The target is 1,4-alpha-glucan branching enzyme from Bacteria, possibly a single domain of it: MRMSSAETTTDHKKIKEWVEARGGTPTKVKGTGDSDEEGILRIDFGEPEDSLEPISWDAFFSVFEESRLAFLHQDKTGDGSTSRFFKFVKRDGQG
The starting binder is an antibody Fv, a VH and a VL domain, with residues numbered sequentially along each chain: VH: EVQLVQSGAEVKKPGASVKVSCKASGYTFTDKYIYWVRQAPGQGLEWIGEIDPNNGGTNFNEKFKSRATLTVDTSTSTAYLELSSLRSEDTAVYYCARENVEIYWGQGTLVTVSS VL: DIQMTQSPSSLSASVGDRVTITCKASQNVLYELAWFQQKPGKAPKGLIYSAKVLKSGVPSRFSGSGSGTDFTLTISSLQPEDFATYYCQQLDDYPFTFGQGTKVEIK

The two are predicted to dock like this:
Amino acid sequence: MRMSSAETTTDHKKIKEWVEARGGTPTKVKGTGDSDEEGILRIDFGEPEDSLEPISWDAFFSVFEESRLAFLHQDKTGDGSTSRFFKFVKRDGQG
Amino acid sequence: EVQLVQSGAEVKKPGASVKVSCKASGYTFTDKYIYWVRQAPGQGLEWIGEIDPNNGGTNFNEKFKSRATLTVDTSTSTAYLELSSLRSEDTAVYYCARENVEIYWGQGTLVTVSS
Amino acid sequence: DIQMTQSPSSLSASVGDRVTITCKASQNVLYELAWFQQKPGKAPKGLIYSAKVLKSGVPSRFSGSGSGTDFTLTISSLQPEDFATYYCQQLDDYPFTFGQGTKVEIK
């Protein structure tokens, strides 16, 4: 897949701004992160899903850093509209 | 309760187009993406593409990009898939699904393409 | 495209058996993996999301595990209603590809 319209960042402010501009809120999947501290992070756009637990940005970024993640985000879709696509990737020495 | 209800079965000739509808209920329609999948008889599942009902933005499997059009009508909470230049290998059950994390499926729409 | 390979393609089992189905991704998809059950003539039904989280209303005999590239769906004690085809789907990157399916049949 071509990722020419996407970029990867670990900058917390940039991630927060990207997400909030699209109406997203930081969450984790309920039932994860209990015993091994490995919460599964998600972003919830719109009204919260029952399976997702809202968390603070501080808690979100704590897990993000602990899991050594990076944030890959697409700003626009293939037709030029604002995209809400993102994914977490591992920092394979890239930052 | 989240429900996705699709339009009825279609029979088409090669070269025609088909438009399948998917009416959503039980949630705020613009909050979540709708994606489309097809399943040819006796075969697995093939992802076609998705649409953000909030702004109409789309992402496609490249295989379908030239022939598939995804749209929404927010006033009726309905998503549409249009597939043009139909061929016999497009015969399949077409499903809509709502993401994200929990995925809800429509009941499917059989599209038969025969000469 | 991310290729999703399920194993086995089919299996025969008896009521009460423990069934294990695996799904292998061609690249790391973290926890972005869902499992679905499909019975003939019906739409797929969600079972597991985020690799290991049971969807509400799904019986506890279903469980999911794994992350990255290797994922497992387990049915701890197979019931008559579990004879179906099972699919994994990665939701990490476009296109959101499925495994080829695993058909679970009565022995």
């Amino acid at each position: 897949m071509r990722m020419s319209s996407a970029e990867t960042t670990t900058d917390h402010k940039k991630i927060k701004e990207w997400v909030e501009a699209r109406g997203g809120t930081p969450t984790k999947v309920k039932g994860t992160g209990d015993s091994d501290e490995e919460g599964i992070l998600r972003i919830d756009f719109g009204e919260p899903e029952d399976s997702l637990e809202p968390i603070s940005w501080d808690a979100f970024f704590s897990v993000f850093e602990e899991s050594r993640l990076a944030f890959l985000h697409q700003d626009k879709t293939g037709d030029g509209s604002t995209s809400r696509f993102f994914k977490f990737v591992k920092r394979d020495g890239q930052g | 309760e989240v429900q996705l209800v699709q339009s009825g079965a279609e029979v088409k000739k090669p070269g025609a187009s088909v438009k399948v509808s998917c009416k959503a209920s039980g949630y705020t329609f613009t909050d979540k993406y709708i994606y489309w999948v097809r399943q040819a008889p006796g075969q697995g599942l093939e992802w076609i593409g998705e649409i953000d009902p909030n702004n109409g933005g789309t992402n496609f499997n490249e295989k379908f990009k030239s022939r598939a059009t995804l749209t929404v009508d927010t006033s009726t909470s309905t998503a549409y898939l249009e597939l043009s230049s139909l061929r016999s290998e497009d015969t399949a059950v077409y499903y809509c699904a709502r993401e994200n994390v929990e995925i809800y499926w429509g009941q499917g729409t059989l599209v038969t393409v025969s000469s | 495209d991310i290729q999703m390979t399920q194993s086995p393609s089919s299996l025969s089992a008896s009521v009460g058996d423990r069934v294990t189905i695996t799904c292998k991704a061609s690249q790391n998809v973290l926890y972005e993996l869902a499992w679905f059950q499909q019975k003939p003539g019906k739409a797929p039904k969600g079972l597991i999301y985020s690799a290991k989280v049971l969807k509400s209303g799904v019986p506890s005999r279903f469980s999911g595990s794994g992350s990255g590239t290797d994922f497992t769906l387990t049915i701890s004690s197979l019931q008559p209603e579990d004879f179906a085809t099972y699919y994994c789907q990665q939701l990490d990157d476009y296109p959101f590809t499925f495994g080829q399916g695993t058909k679970v049949e009565i022995k």
Every structure and every outcome below is computed, and no measured affinity supports any of them, so whether any of these designs really binds is unknown.

The first step makes two swaps in VH, Y33W in CDR-H1 and D52N in CDR-H2, and compares the result with the incumbent, the best design so far, which here is the starting design. The pair is predicted to be harmful, so the incumbent stays. In the incumbent, Tyr33 rests against the target's Arg84 and Asp52 forms a salt bridge with that same arginine. The variant has no reliable placement, so its new contacts cannot be read. Asn carries no charge to pair with Arg84, which may be part of the problem, but the two swaps are not separated.

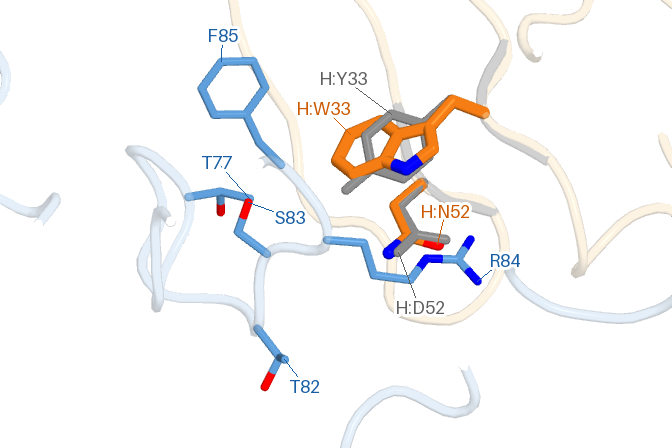
VH Y33W and D52N laid onto the earlier design's pose, with the old side chains gray, the new ones orange and the target's Thr77, Thr82, Ser83, Arg84 and Phe85 blue. The close-ups each come from a single predicted structure, whose polar contacts are dashed; the discussion ignores those that don't recur across predictions.

The next step tries G57S in CDR-H2 of VH. It is predicted to be harmless, no better and no worse than the incumbent, and it is not carried forward. Gly57 only grazes the target's Thr77, while Ser57 sits firmly against it. Elsewhere, VH Asn54 now meets Arg84 and the backbone of VL Asp92 hydrogen-bonds to Lys87, but VH Lys32 loses its hydrogen bond to the backbone of Glu47. A side chain as small as serine probably adds too little contact to matter.

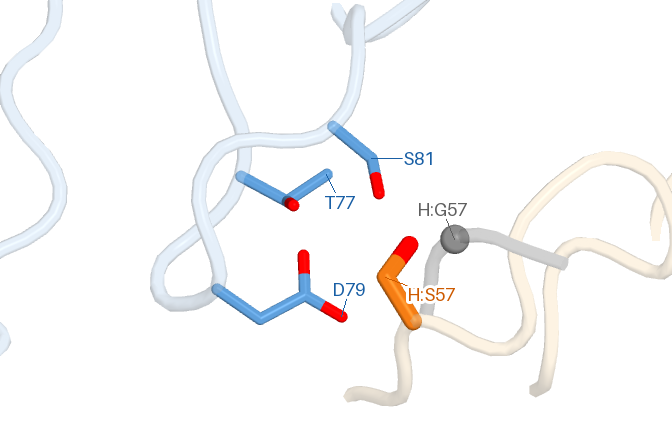
VH G57S, shown with the target's Thr77, Asp79 and Ser81.

Two more VH swaps arrive together, D31N in CDR-H1 and D52I in CDR-H2. Predicted to be harmful as a pair, they leave the incumbent in place. Asp31 lies against the target's Gly46 and hydrogen-bonds to the backbone of Glu47, though its negative charge also sits near that of Glu47. Asp52 again holds Arg84 by a salt bridge. The variant cannot be placed with confidence, so nothing certain can be said about its contacts. Nonpolar Ile cannot replace an acid opposite Arg84, a likely handicap, though D31N may contribute too.

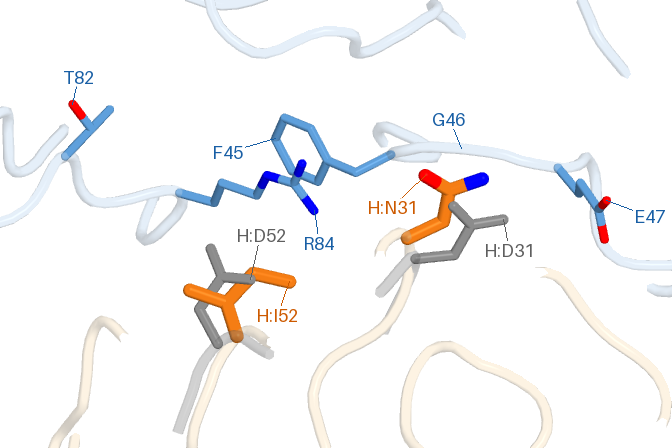
VH D31N and D52I, shown with the target's Phe45, Gly46, Glu47, Thr82 and Arg84.

This step pairs E102P in CDR-H3 of VH with S50N in CDR-L2 of VL. Together they are predicted to be harmless, and the incumbent is kept. Glu102 lies against the target's Ser51 with its charge uncomfortably near Glu49; Pro102 makes only glancing contact with both. Ser50 touches Val29 and hydrogen-bonds to Arg42, whereas Asn50 leans on Ile40 instead. VH Asn100 gains a hydrogen bond to Arg42 and the backbone of VH Val101 gains one to Ser51, while Lys32 loses its bond to the backbone of Glu47. The new polar contacts may offset those given up.

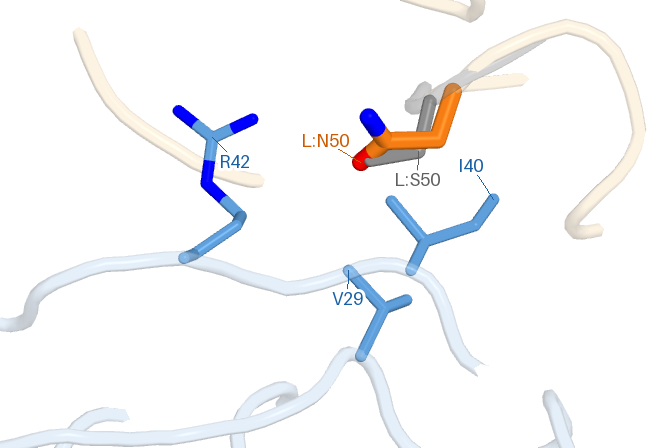
VL S50N, shown with the target's Val29, Ile40 and Arg42.

In CDR-L3 of VL, the swap is Y94M. The prediction is harmless, with no real change in rank, and the incumbent stands. Tyr94 covers the target's Phe85, and Met94 does the same. Methionine is also large and largely nonpolar, which probably lets it stand in for the tyrosine against an aromatic neighbor.

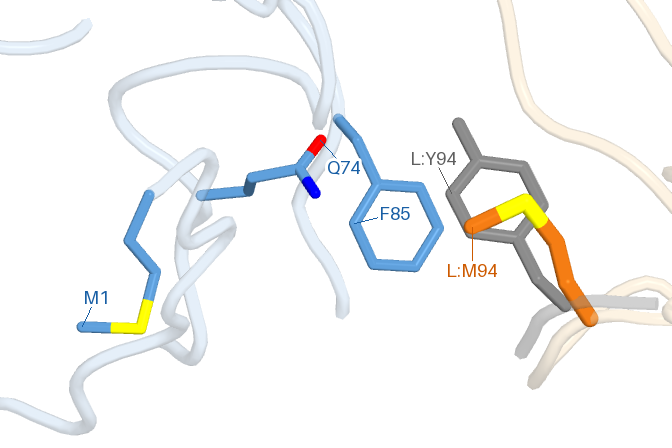
VL Y94M, shown with the target's Met1, Gln74 and Phe85.

Two CDR-H2 swaps in VH, D52N and T58D, are tested together next. This pair is predicted to be harmful and is dropped. Asp52 starts with its salt bridge to the target's Arg84, while Thr58 has no lasting contact with the target. Once more the variant lacks a trustworthy placement, so what Asn52 and Asp58 do is unknown. Losing the negative charge that faces Arg84 is a plausible cause, but T58D cannot be cleared.

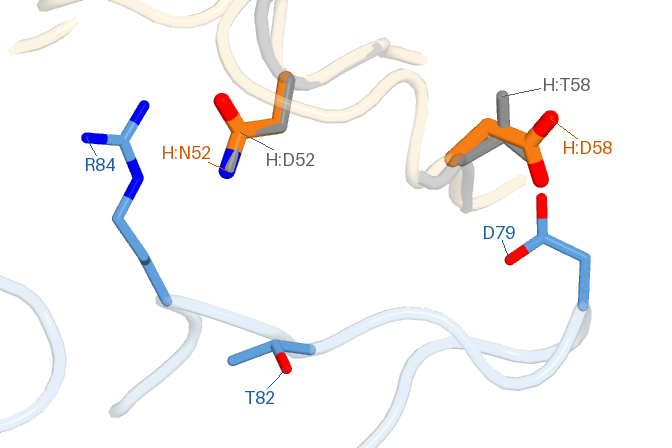
VH D52N and T58D laid onto the earlier design's pose, shown with the target's Asp79, Thr82 and Arg84.

The following step changes two CDR-L3 positions in VL, D93S and F96I. The combination is predicted to be harmless, and the incumbent remains. Asp93 forms a salt bridge with the target's Lys87; Ser93 keeps hold of that lysine through a hydrogen bond. Neither Phe96 nor Ile96 has a steady target contact. In VH, Asp31 no longer crowds the charge of Glu47, and Lys32 loses its bond to that residue's backbone. A polar side chain at 93 may be enough, since VL Asp92 also pairs with Lys87 in the incumbent.

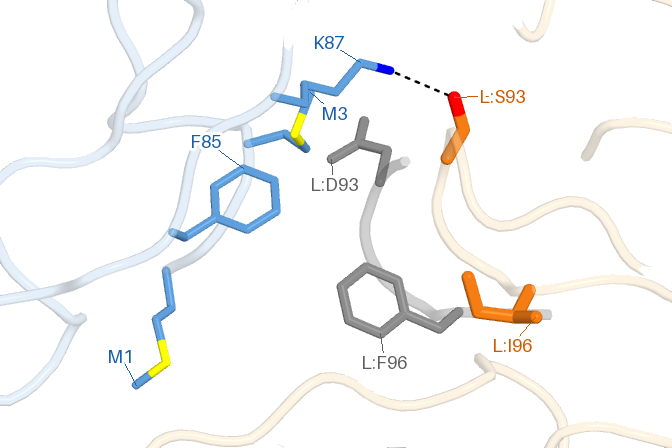
VL D93S and F96I, shown with the target's Met1, Met3, Phe85 and Lys87.

Now the neighboring CDR-L3 residue in VL is changed by D92Q. This swap is predicted to be helpful, and the variant becomes the new incumbent. Asp92 gives up its salt bridge with the target's Lys87, and Gln92 instead hydrogen-bonds to the backbone of Phe88. VH Lys32 loses its bond to the backbone of Glu47. A neutral, polar side chain appears to suit this stretch of backbone, and Asp93 is still there to offer Lys87 a negative charge.

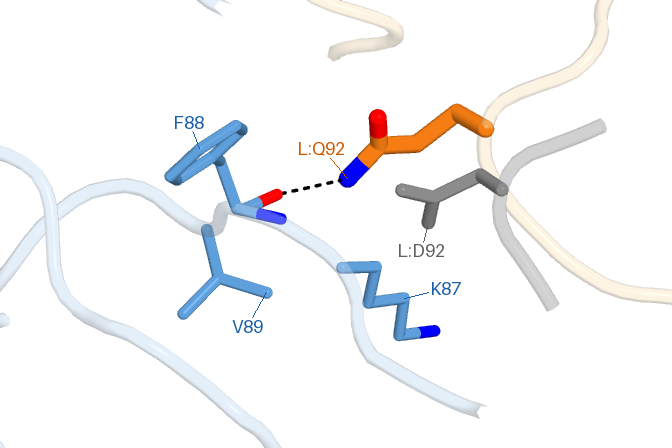
VL D92Q, shown with the target's Lys87, Phe88 and Val89.

Starting from that design, the next step combines D31N in CDR-H1 of VH with Q92D in CDR-L3 of VL, the second undoing the change just adopted. The pair is predicted to be harmful, so Gln92 stays. Asn31 still touches the target's Gly46 but loses the hydrogen bond to the backbone of Glu47. Asp92 regains its salt bridge with Lys87, adds a backbone hydrogen bond to it, and gives up the side-chain bond to the backbone of Phe88. The return of Asp92 is expected to cost something, given the previous step; any share owed to D31N is unresolved.

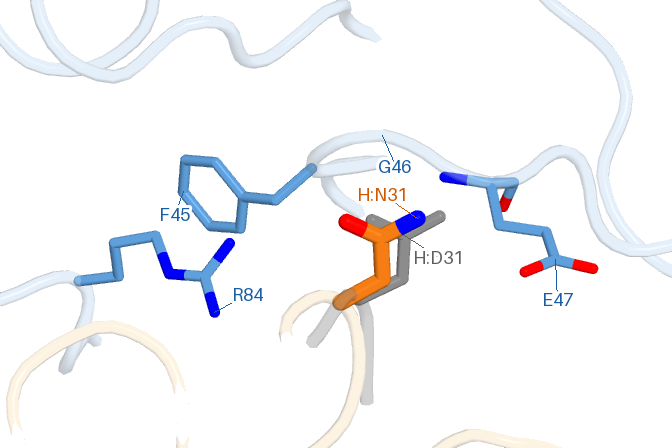
VH D31N, shown with the target's Phe45, Gly46, Glu47 and Arg84.

In CDR-L1 of VL, the swap is Y31R. It is predicted to be harmless, and the incumbent is unchanged. Tyr31 rests against the target's Ile40. Arg31 keeps that contact and adds a salt bridge with Glu37 and a hydrogen bond to the backbone of Glu38, while nearby VL Leu30 loses its contact with Phe88. The added charge pairing looks favorable, yet it may be balanced by the lost nonpolar contact.

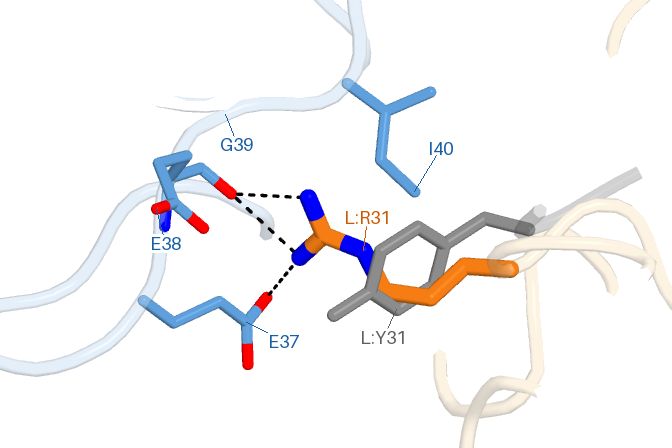
VL Y31R, shown with the target's Glu37, Glu38, Gly39 and Ile40.

Back in VH, D31N in CDR-H1 is joined by E102V in CDR-H3. The two together are predicted to be harmless, and neither is carried forward. Asn31 keeps its place against the target's Gly46 without the bond to the backbone of Glu47. Glu102 loses its contact with Ser51, as Val102 merely brushes Ser51 and Glu49. Both swaps remove a negative charge close to target acids, which may compensate for the contacts lost.

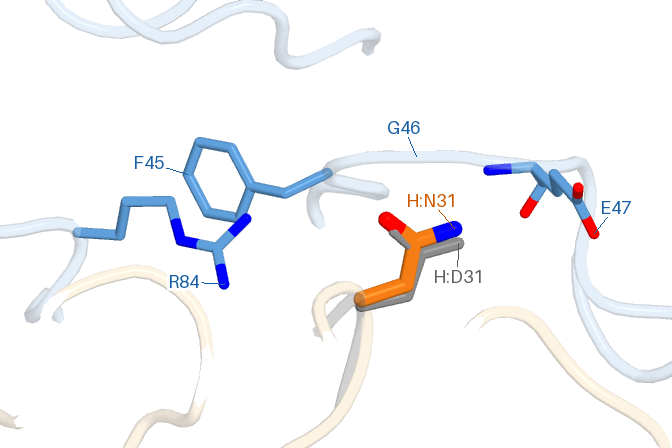
VH D31N, shown with the target's Phe45, Gly46, Glu47 and Arg84.

Another VH pair follows, Y33E in CDR-H1 and V101A in CDR-H3. It is predicted to be helpful, and the incumbent now carries both. Tyr33 makes only passing contact with the target's Arg84 and Phe85, and Glu33 has no steady contact at all. Val101 sits against Arg42 and Leu52; the smaller Ala101 keeps only Leu52. The contacts shrink while the rank improves, so they do not explain the gain, nor can it be assigned to either swap here.

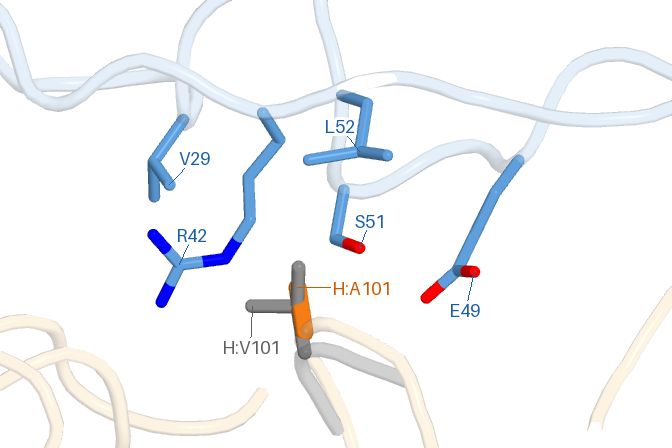
VH V101A, shown with the target's Val29, Arg42, Glu49, Ser51 and Leu52.

Position 31 of VH, in CDR-H1, is tested by itself with D31L. This one is predicted to be harmful, and Asp31 is retained. Leu31 lies against the target's Gly46 and Glu47 but cannot make the hydrogen bond that Asp31 gives to the backbone of Glu47. VH Lys32 also loses its salt bridge with Asp44. A nonpolar side chain is probably a poor match for this polar, acidic patch.

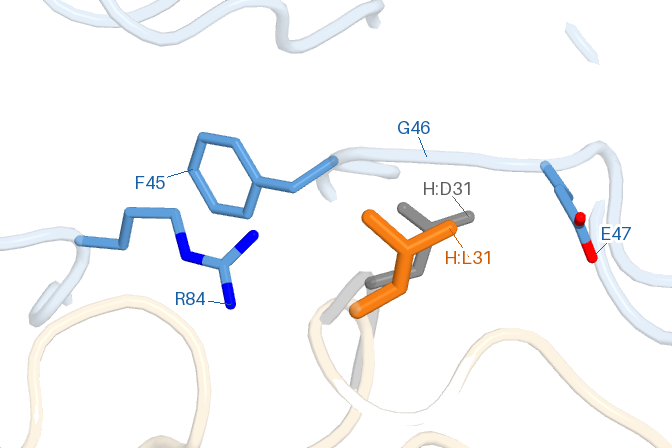
VH D31L, shown with the target's Phe45, Gly46, Glu47 and Arg84.

Two VL swaps come next, Y31L in CDR-L1 and F96Y in CDR-L3. Together they are predicted to be helpful, and both enter the incumbent. Leu31 holds the same contact with the target's Ile40 that Tyr31 had. Phe96 has no steady target contact, whereas Tyr96 reaches Lys87, resting against it and hydrogen-bonding to it. In VH, Glu33, Asp52 and Asn59 all close in on Phe85. In VL, Leu30 loses Phe88, Tyr49 loses Ser51 and Ser50 loses Val29. The hydroxyl that tyrosine adds may help at Lys87, but the swaps are not separated.

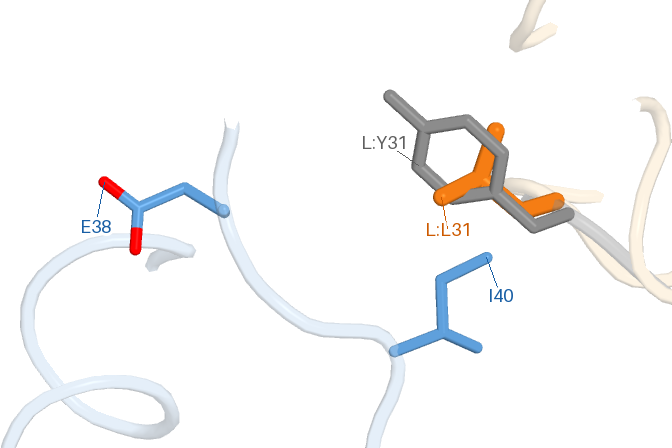
VL Y31L, shown with the target's Glu38 and Ile40.

This step joins G57H in CDR-H2 of VH to Y49S in the VL framework. The pair is predicted to be strongly harmful, and the incumbent holds. His57 sits more firmly against the target's Thr77 than Gly57 did. Tyr49 gives up its contact with Val29, and Ser49 finds no steady partner. VH Asn100 gains contact and a hydrogen bond with Glu49, and VL Tyr94 meets Phe85, but VH Glu33, Asp52 and Asn59 all lose Phe85. Serine is too small to replace the nonpolar surface of tyrosine, a possible cause that G57H leaves open.

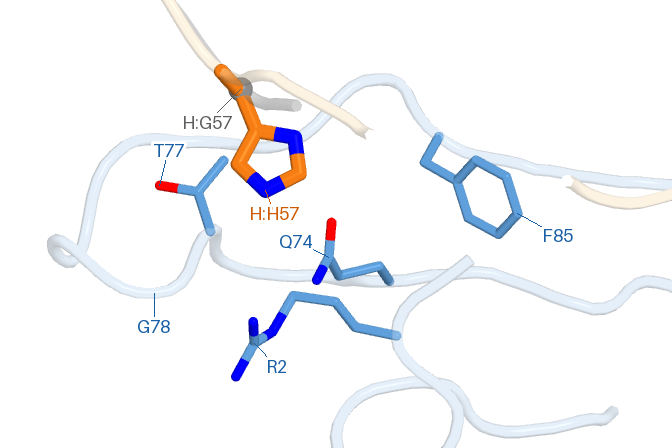
VH G57H, shown with the target's Arg2, Gln74, Thr77, Gly78 and Phe85.

A101V in CDR-H3 of VH, which restores the earlier valine, is paired with Y49F in the VL framework. Together they are predicted to be strongly harmful and are rejected. Val101 touches the target's Leu52, as Ala101 does. Phe49 keeps Val29 and adds Ser51, VH Lys32 gains contact with Glu49, and VL Tyr94 gains Phe85. Against this, VH Glu33, Asp52 and Asn59 lose Phe85. That loss may matter, though the contacts do not show which swap is responsible.

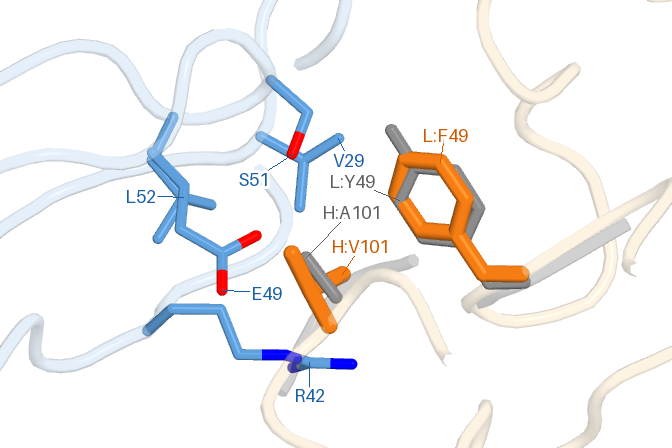
VH A101V and VL Y49F, shown with the target's Val29, Arg42, Glu49, Ser51 and Leu52.

A101V in CDR-H3 of VH is then tried alone. By itself it is predicted to be strongly harmful, so Ala101 remains. Val101 actually touches more of the target, reaching Val29 and Arg42 as well as Leu52, while VL Tyr94 loses Met3. The contacts do not account for so large a drop; the bulkier side chain may simply fit less well here.

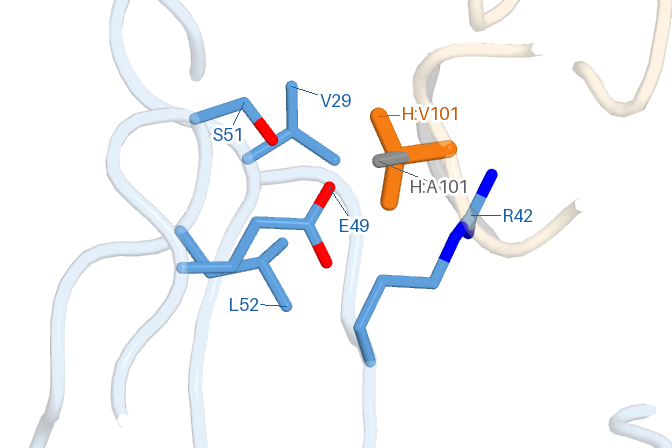
VH A101V, shown with the target's Val29, Arg42, Glu49, Ser51 and Leu52.

The same A101V is next combined with V53I in CDR-L2 of VL. The pair is predicted to be strongly harmful, and the incumbent is kept. Val101 again reaches the target's Val29, Arg42 and Leu52. Val53 leaves Val29, and Ile53 lies against Thr32 instead. VL Tyr94 gains Phe85, while VH Glu33, Asp52 and Asn59 lose it. A101V is enough to expect a loss, so V53I cannot be judged.

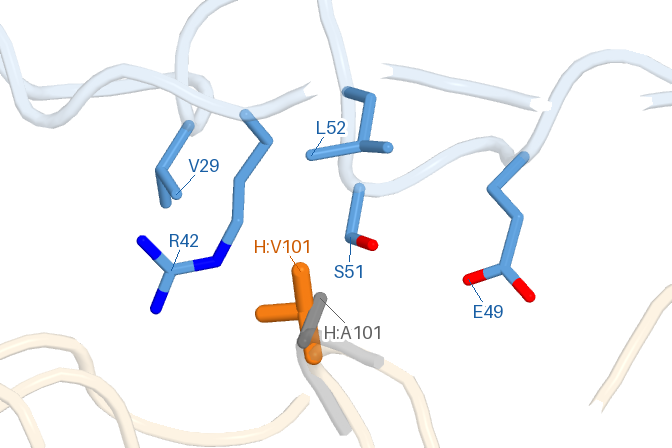
VH A101V, shown with the target's Val29, Arg42, Glu49, Ser51 and Leu52.

The overall best is therefore the design that carries Y33E and V101A in VH and Y31L, D92Q and F96Y in VL. It is predicted to be far better than the starting design, and its modelled interface is confident: VH: EVQLVQSGAEVKKPGASVKVSCKASGYTFTDKEIYWVRQAPGQGLEWIGEIDPNNGGTNFNEKFKSRATLTVDTSTSTAYLELSSLRSEDTAVYYCARENAEIYWGQGTLVTVSS VL: DIQMTQSPSSLSASVGDRVTITCKASQNVLLELAWFQQKPGKAPKGLIYSAKVLKSGVPSRFSGSGSGTDFTLTISSLQPEDFATYYCQQLQDYPYTFGQGTKVEIK

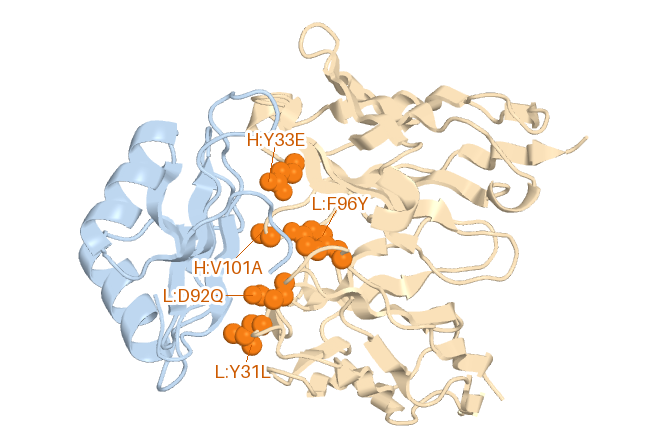
The whole final complex, with the target pale blue, the binder pale orange and the side chains that differ from the start shown as orange spheres.

What this target wants, as far as the predictions go, is a binder that matches its charges and stays slim where VH meets Leu52. In VH, they favor an acid at 52 facing Arg84: all three pairs that removed Asp52 are predicted to be harmful, though it was never changed alone. Lys32, which pairs with Asp44 and Glu49, and Arg98, which pairs with Glu49, look like sound positive charges, but neither was tested. Position 31 favors a polar side chain. Leu is predicted to be harmful there, while Asn is harmless in one pair and otherwise appears only in harmful pairs whose partner swap is itself suspect.

The clearest preference is for small Ala at VH 101, since restoring Val alone is predicted to be strongly harmful. Glu33 arrived together with that alanine, so its own value is open. Position 102 seems tolerant, as Pro and Val were both harmless within pairs.

In VL, the predictions favor neutral, polar Gln at 92, bonded to the backbone of Phe88, over Asp. Position 93 can probably be Asp or Ser, both of which engage Lys87. Position 31 needs a side chain that covers Ile40, and Tyr, Arg and Leu all do. Tyr96 adds a hold on Lys87, but its benefit is not separated from that of Leu31. Tyr94 can give way to Met. Tyr49 is best kept against Val29, with the caution that its replacements were tested only in pairs.

The things to avoid are a nonpolar side chain at VH 31, the loss of the acid at VH 52 and added bulk at VH 101. Nor should contacts simply be counted: Val101 touches more of the target than Ala101 and is still predicted to be much worse.